Mutating a minibinder against a Rab-GAP TBC domain-containing protein

The target is a Rab-GAP TBC domain-containing protein from Rhabditida.

Target sequence: MICAVADQKVLRDLVCEKLPKLSSHLRKFEIDLSAFTLSWFLTCFVDIFPHTIYLNTFDVFLYEGNKVLFRFALAVLKLAEASVLECKTIGAVHASLSKVAQQVPDFKTLAQIAFNELNPFPQKAIETKRQFYLAQLTVGFSYFFDCFDINKVW

Starting binder: MSKSKRRRLLREYAIAANQYIELKDKLYELAGESGSEDVRDLVREITETTDESFIRILKIIRQ

Predicted starting complex, target first:
Amino acid sequence: MICAVADQKVLRDLVCEKLPKLSSHLRKFEIDLSAFTLSWFLTCFVDIFPHTIYLNTFDVFLYEGNKVLFRFALAVLKLAEASVLECKTIGAVHASLSKVAQQVPDFKTLAQIAFNELNPFPQKAIETKRQFYLAQLTVGFSYFFDCFDINKVW
Amino acid sequence: MSKSKRRRLLREYAIAANQYIELKDKLYELAGESGSEDVRDLVREITETTDESFIRILKIIRQ
């Protein structure tokens, strides 16, 4: 759970860096991207992708590990970017984002974006960002409880 | 260092990390509104370096 929360913060940073138009659009409508993408990471896209696409992604997960989740998440968002940018209301953006993974047409299109268009992929930067956000969540959480408990006892 | 001092430093670290996240959000907004790839690249460089520096600071405090 905490790792998936940290990964949403990493994804938000990556979307700002790789998909600046989409990031600005979501900020304009105050959309929390993680409301749509958290389940992607919690399930590794199980029941998120259409069945045929998921079967192909499973083989890639076996070879690449969890790092590939960011490739696929960014690829889905990149594929949907133009369509989401055409949405001009909060409700339209929300409806569009709810369906982006289901609208991926085939694995070949997804893989071309994930493994070619998104290269060079910032693997080291992603690991550093994960470590930063995990530390931020754990240190902040531990400090709050330690300080609160000590004060309450006295 | 003393346990009391370490506890105080961790508190200040947590405050600074949260303030940095707010700054990062503002830098991303600046980069997006500028429409400049150069600004976006500089913001990415700043944030990648700073994320790593915060990790290194925490490791030192917790020694």

All the structures and binding effects described here are computed predictions, not laboratory measurements.

The first candidate carries the binder mutations Y20D and I21S, and the way I see it, they are a large predicted loss for binding. In the parent sequence, both of these helix 1 residues rest against target F132, and I21 also reaches target Y133 and Q136. The mutant cannot be placed reliably on the target. Small polar side chains probably fail to cover that aromatic patch, though I can't divide the blame between them.

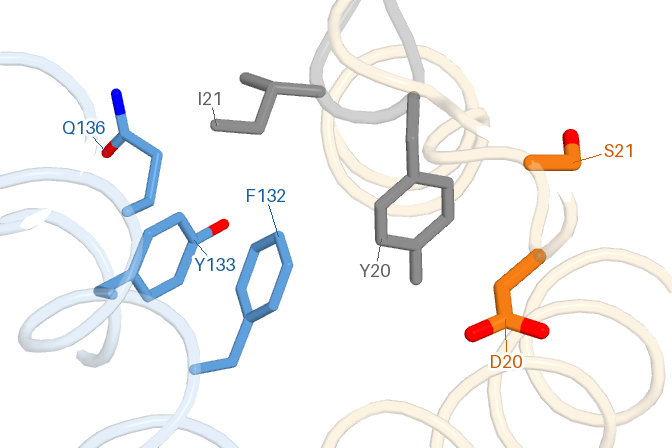
Y20D and I21S are overlaid on the parent's pose near target F132, Y133 and Q136, with old side chains in gray, new ones in orange and target residues in blue. In every panel, a dashed line is a polar contact in that particular model; the text counts only contacts that most of the models share.

Next come Y28F and L58F. Predicted outcome: a large loss of affinity. Binder Y28, on helix 1, lies against target D13, C16 and E17 and hydrogen bonds to the last of these, while binder L58, on helix 2, meets target V139. Phenylalanine removes the hydroxyl at one site and adds bulk at the other. Either could hurt, but there is no trustworthy pose to inspect.

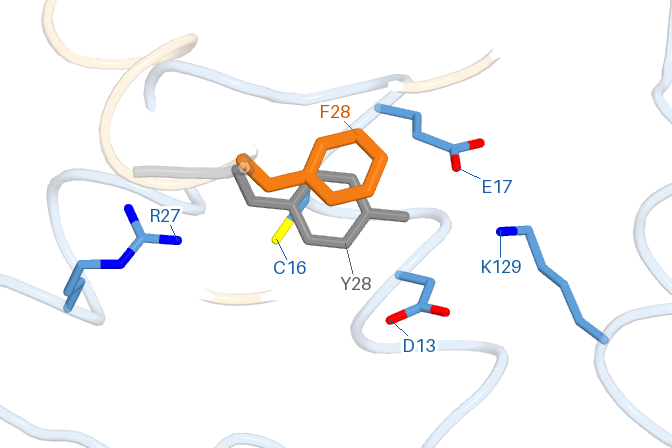
Y28F is overlaid on the parent's pose beside target D13, C16, E17, R27 and K129.

For the Y20N, D25G and L58M candidate, predicted affinity declines sharply. No dependable binding mode emerges. The binder gives up the Y20 ring that meets target F132 and puts a more flexible side chain opposite target V139. Binder D25 has no consistent contact to lose, but glycine there may weaken helix 1.

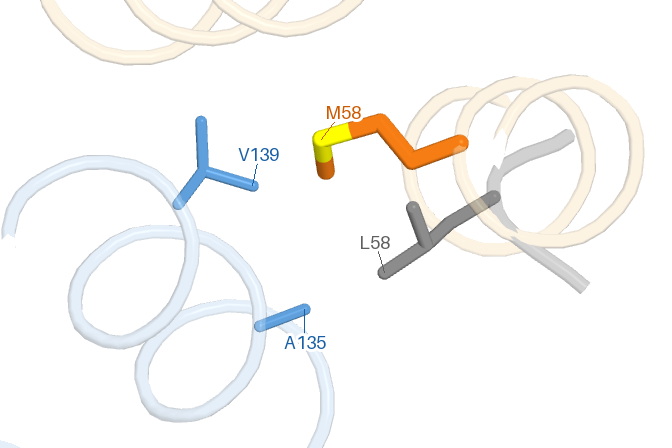
L58M is shown with target A135 and V139.

When R11M, N18Q and D51L are modeled together, the complex is strongly destabilized. In the parent sequence, R11 leans on target Y143, N18 hydrogen bonds to target Q136, and D51 forms a salt bridge with target K129 while touching target F132. Leucine cannot keep that bridge, but with the new placement uncertain, all three mutations remain suspects.

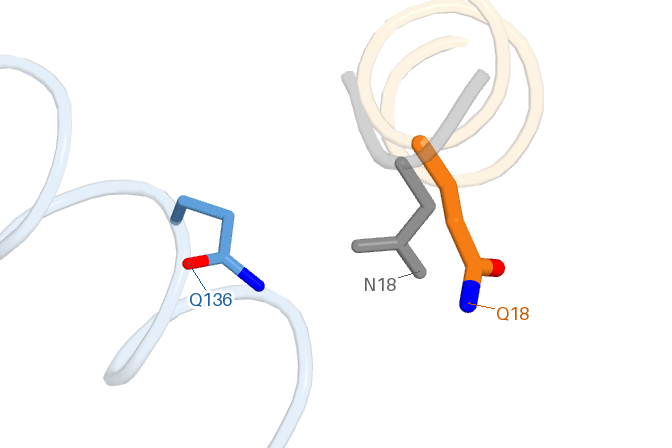
N18Q is superimposed on the parent's pose next to target Q136.

The prediction for G32A with E48H places this candidate far above the parent sequence. Binder E48, on helix 2, sits near target E17, putting two negative charges together. Histidine replaces that pairing with a hydrogen bond and keeps the contact with target A125. Binder E29 also gains a salt bridge to target R27. Position 32 only grazes target S24 either way, although alanine may steady helix 1. I suspect charge relief matters, but neither mutation is tested alone. Both are carried forward.

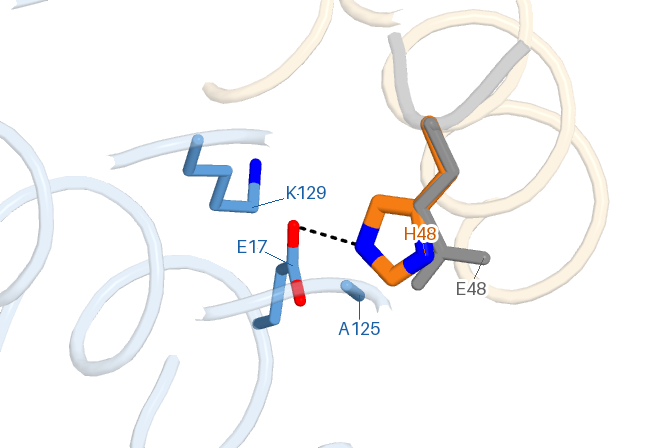
E48H is shown with target E17, A125 and K129.

Judged against this new parent sequence, the R44A and R62N candidate has a firmer predicted hold on the target. The contacts offer little explanation. On helix 2, position 44 touches target E17 before and after, and position 62 has no consistent partner in either model. The bridge from binder E29 to target R27 actually disappears. Both mutations join the parent sequence.

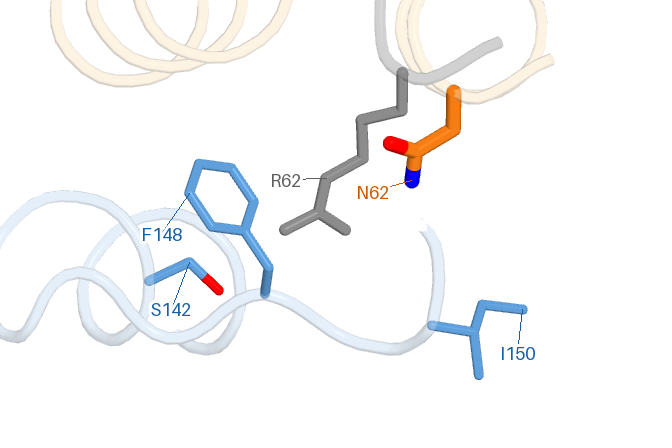
R62N is shown with target S142, F148 and I150.

I read Y28E with E52R as a large predicted loss for binding. Binder Y28 now hydrogen bonds to target K129 as well as target E17, and binder E52 rests on target T128. The mutant has no reliable pose. My guess is that trading a ring for a negative charge beside target D13 and E17 costs packing and adds repulsion, though E52R may contribute.

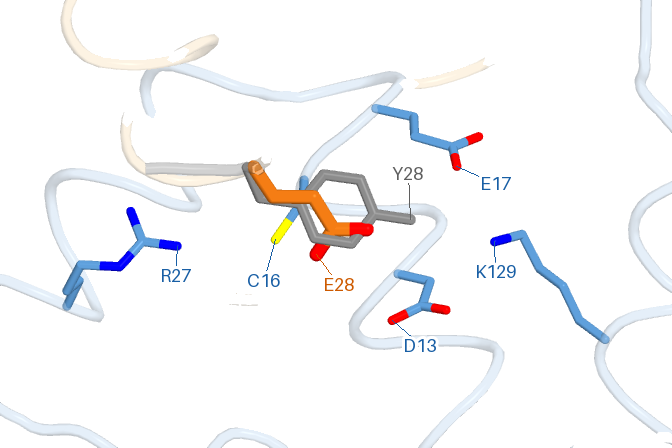
Y28E is overlaid on the parent's pose among target D13, C16, E17, R27 and K129.

Now take K3L, A17E and E52Q. Predicted outcome: a loss of affinity. Binder position 3 stays off the interface, and position 52 keeps touching target T128. Glutamate at binder position 17 retains alanine's contact with target F132 and adds target Q136, but a charge may be unwelcome against that ring. Binder H48 also gains contact with target T128 while losing its packing and hydrogen bond with target E17.

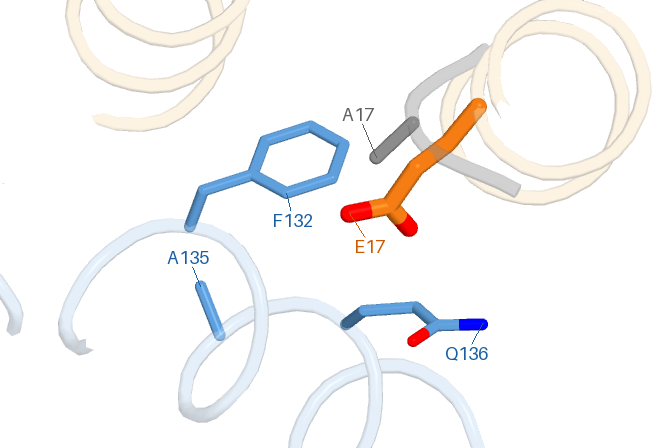
A17E is shown with target F132, A135 and Q136.

For the D51L and E52P candidate, computed affinity drops steeply. Binder L51 still touches target K129 and F132, but the salt bridge is gone. P52 stays against target T128, yet proline lacks a backbone NH and probably strains helix 2. Elsewhere, binder Y20 leaves target F132 and binder H48 loses its hydrogen bond. A new bond from binder T47 to target K129 apparently cannot compensate.

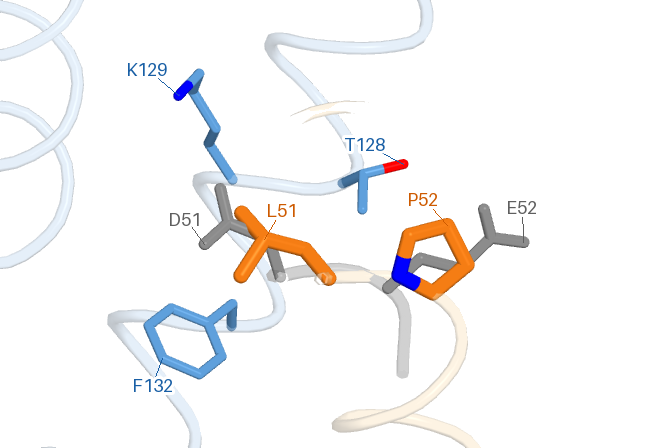
D51L and E52P are shown with target T128, K129 and F132.

When R6N, L10T and R11Y are modeled, the complex is destabilized. Along helix 1, position 6 remains without a steady partner, T10 meets target V139 more fully than leucine does, and Y11 keeps arginine's contact with target Y143. Binder E29 even regains its bridge to target R27, so the contacts don't account for this result.

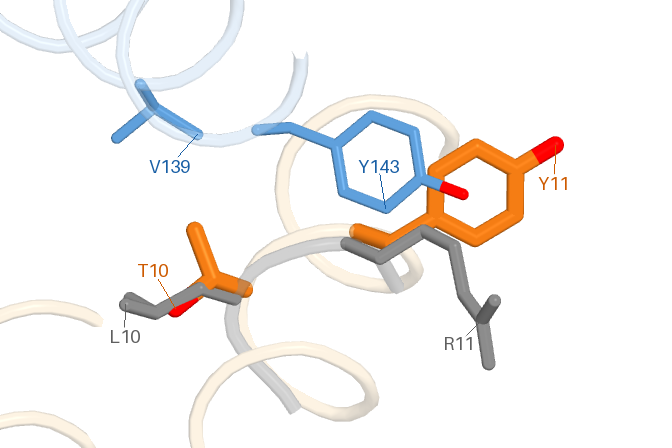
L10T and R11Y are shown with target V139 and Y143.

The prediction for R40Q with A44R puts it about level with the parent sequence, which stays as it is. Binder R40, on helix 2, sits against target P20, whereas glutamine only brushes it, and binder A32 picks up a contact there. The restored R44 touches target E17 just as alanine does. These positions may be tolerant, or the two effects may cancel.

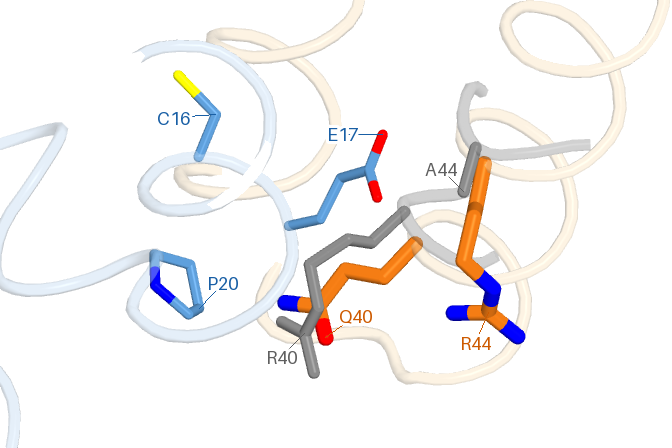
R40Q and A44R are shown with target C16, E17 and P20.

Compared with the parent sequence, the D25E and R40Y candidate has a much looser predicted hold. Binder D25 only skims target R12 and R27, but the longer glutamate brings its charge near target D13. Tyrosine at 40 keeps the contact with target P20, while binder H48 stops packing against target E17. Repulsion at the acidic patch is a plausible cause, although the new ring could share the blame.

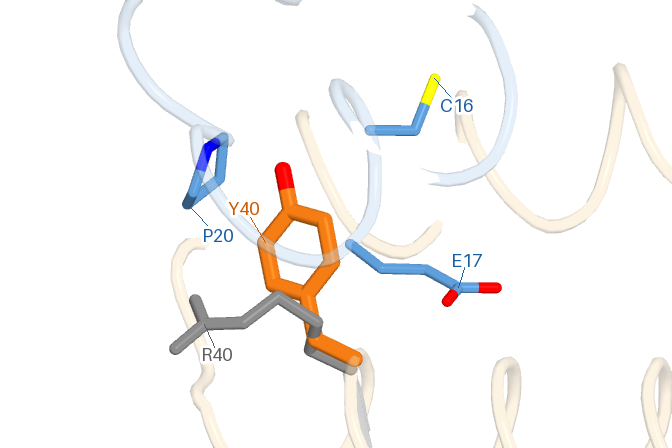
R40Y is shown with target C16, E17 and P20.

As I see it, E29P, I55F and L58D add up to a large predicted loss for binding. Binder P29 still touches target R27, and F55 adds target A135 to that position's contacts with target Q131 and F132. At binder position 58, aspartate leaves target V139 for target A135. A proline inside helix 1 and a charge against a nonpolar surface are both likely liabilities, despite new hydrogen bonds from binder T47 to target E17 and K129.

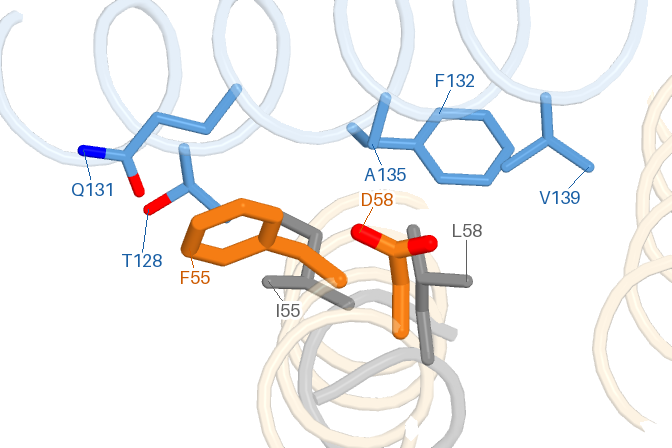
I55F and L58D are shown with target T128, Q131, F132, A135 and V139.

The next candidate combines Y13W, A17V and T47K. Predicted outcome: a gain of affinity. Where binder Y13 only grazes target F132 and V139, tryptophan spreads across target A135, Q136 and V139. Binder V17 touches target F132 and Q136, as glutamate does in the earlier candidate, but without the charge. On helix 2, T47 has only glancing contact with target E17 and K129, while lysine forms a salt bridge with target D13.

Binder E29 also recovers its bridge to target R27, although the hydrogen bonds from binder Y28 to target K129 and from binder H48 to target E17 disappear. Fuller packing and better charge matching probably outweigh those losses. No single mutation can take the credit, and all three enter the parent sequence.

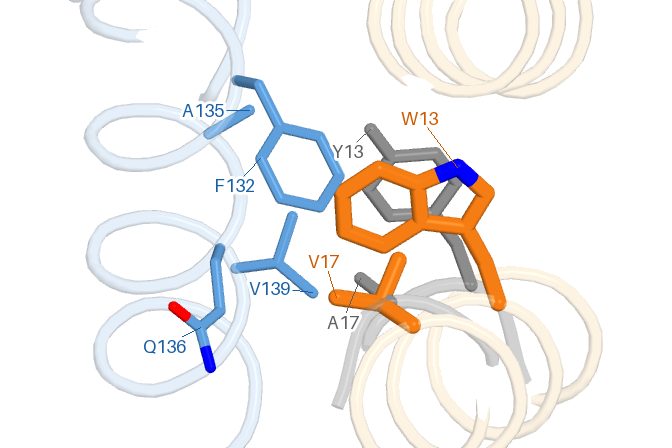
Y13W and A17V are shown with target F132, A135, Q136 and V139.

For the R11D, R40I and D51A candidate, expected affinity falls a long way. In the parent sequence, R11 meets target Y143, D51 meets target F132, and R40 lies across target E17 and P20, hydrogen bonding to the former's backbone. All three replacements are shorter and may fall short of those partners, but the model gives no credible pose to confirm it.

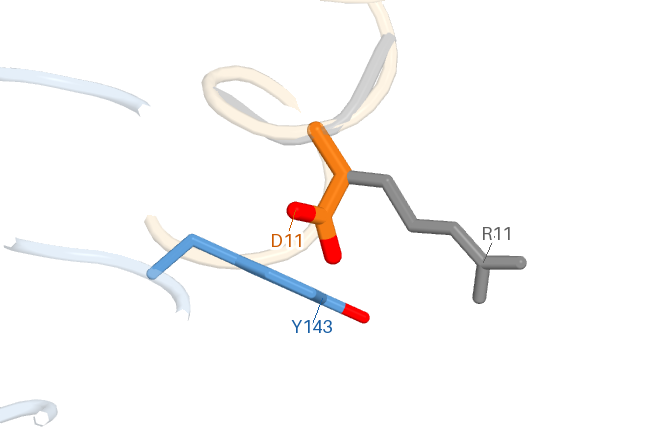
R11D is superimposed on the parent's pose beside target Y143.

When Y28F, E52Q and I55V are modeled, the complex is destabilized. Binder F28 stays against target C16 and E17 but loses the hydrogen bond and the contact with target D13. Binder Q52 still touches target T128, whereas V55 lets go of it and keeps only target Q131 and F132. The missing hydroxyl and the shorter side chain at 55 could each cost something.

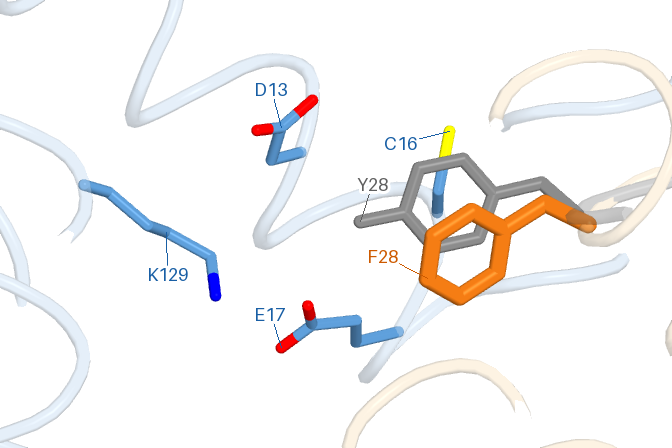
Y28F is shown with target D13, C16, E17 and K129.

The prediction for Y28L with I55V places it far below the parent sequence. Binder L28 touches target C16 and R27, abandoning target D13 and E17. Binder K47 switches its salt bridge from target D13 to target E17, and the binder loses both the E29 bridge and the R40 bond to the target backbone. V55 behaves as in the previous candidate, so the larger loss suggests that the ring at 28 matters, with the caveat that the two candidates also differ at 52.

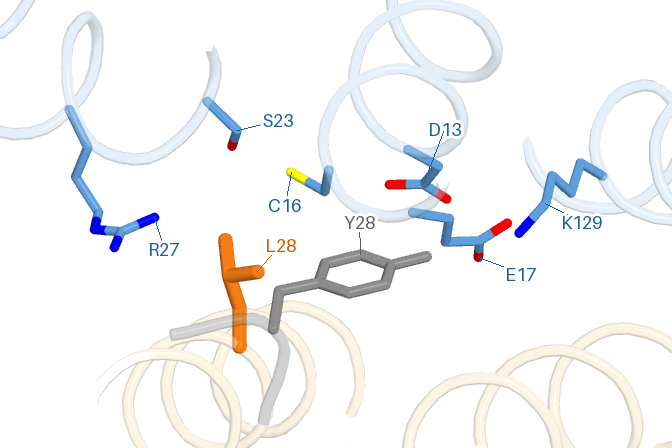
Y28L is shown with target D13, C16, E17, S23, R27 and K129.

The best design overall carries Y13W, A17V, G32A, R44A, T47K, E48H and R62N. It has a confidently modeled interface and is predicted to bind far better than the starting binder.

Final sequence: MSKSKRRRLLREWAIAVNQYIELKDKLYELAAESGSEDVRDLVAEIKHTTDESFIRILKIINQ

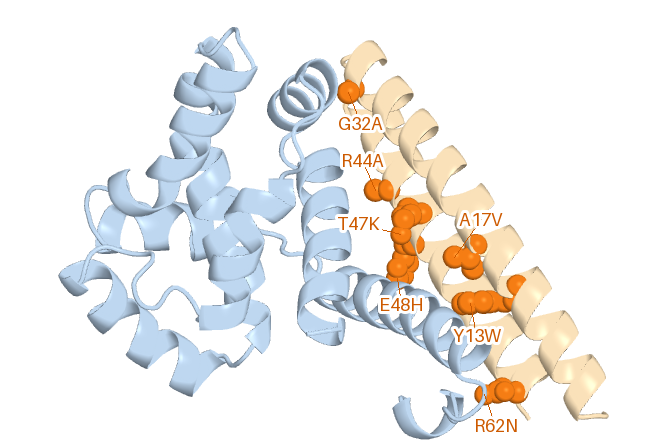
The whole final complex is shown with the target in pale blue, the binder in pale orange and the side chains that differ from the start as orange spheres.

For this target, the predictions favor aromatic and nonpolar cover around target F132, supplied by binder V17, Y20, I21, F54 and I55. Binder W13 and L58 extend that cover over target A135 and V139. Around the rim of the final model, binder N18 hydrogen bonds to target Q136, R11 rests on target Y143, R7 pairs with target D146, and N62 hydrogen bonds to target N151.

At the acidic patch of target D13 and E17, the favored binder has tyrosine at 28, offering both a ring and a hydroxyl, positive side chains at 24, 40 and 47, and histidine in place of glutamate at 48. Because the mutations come in groups, these preferences are inferences. On that footing, the predictions argue against adding negative charge near that patch, putting small polar or acidic residues at binder positions 17, 20, 21 and 58, and introducing proline or glycine within either helix.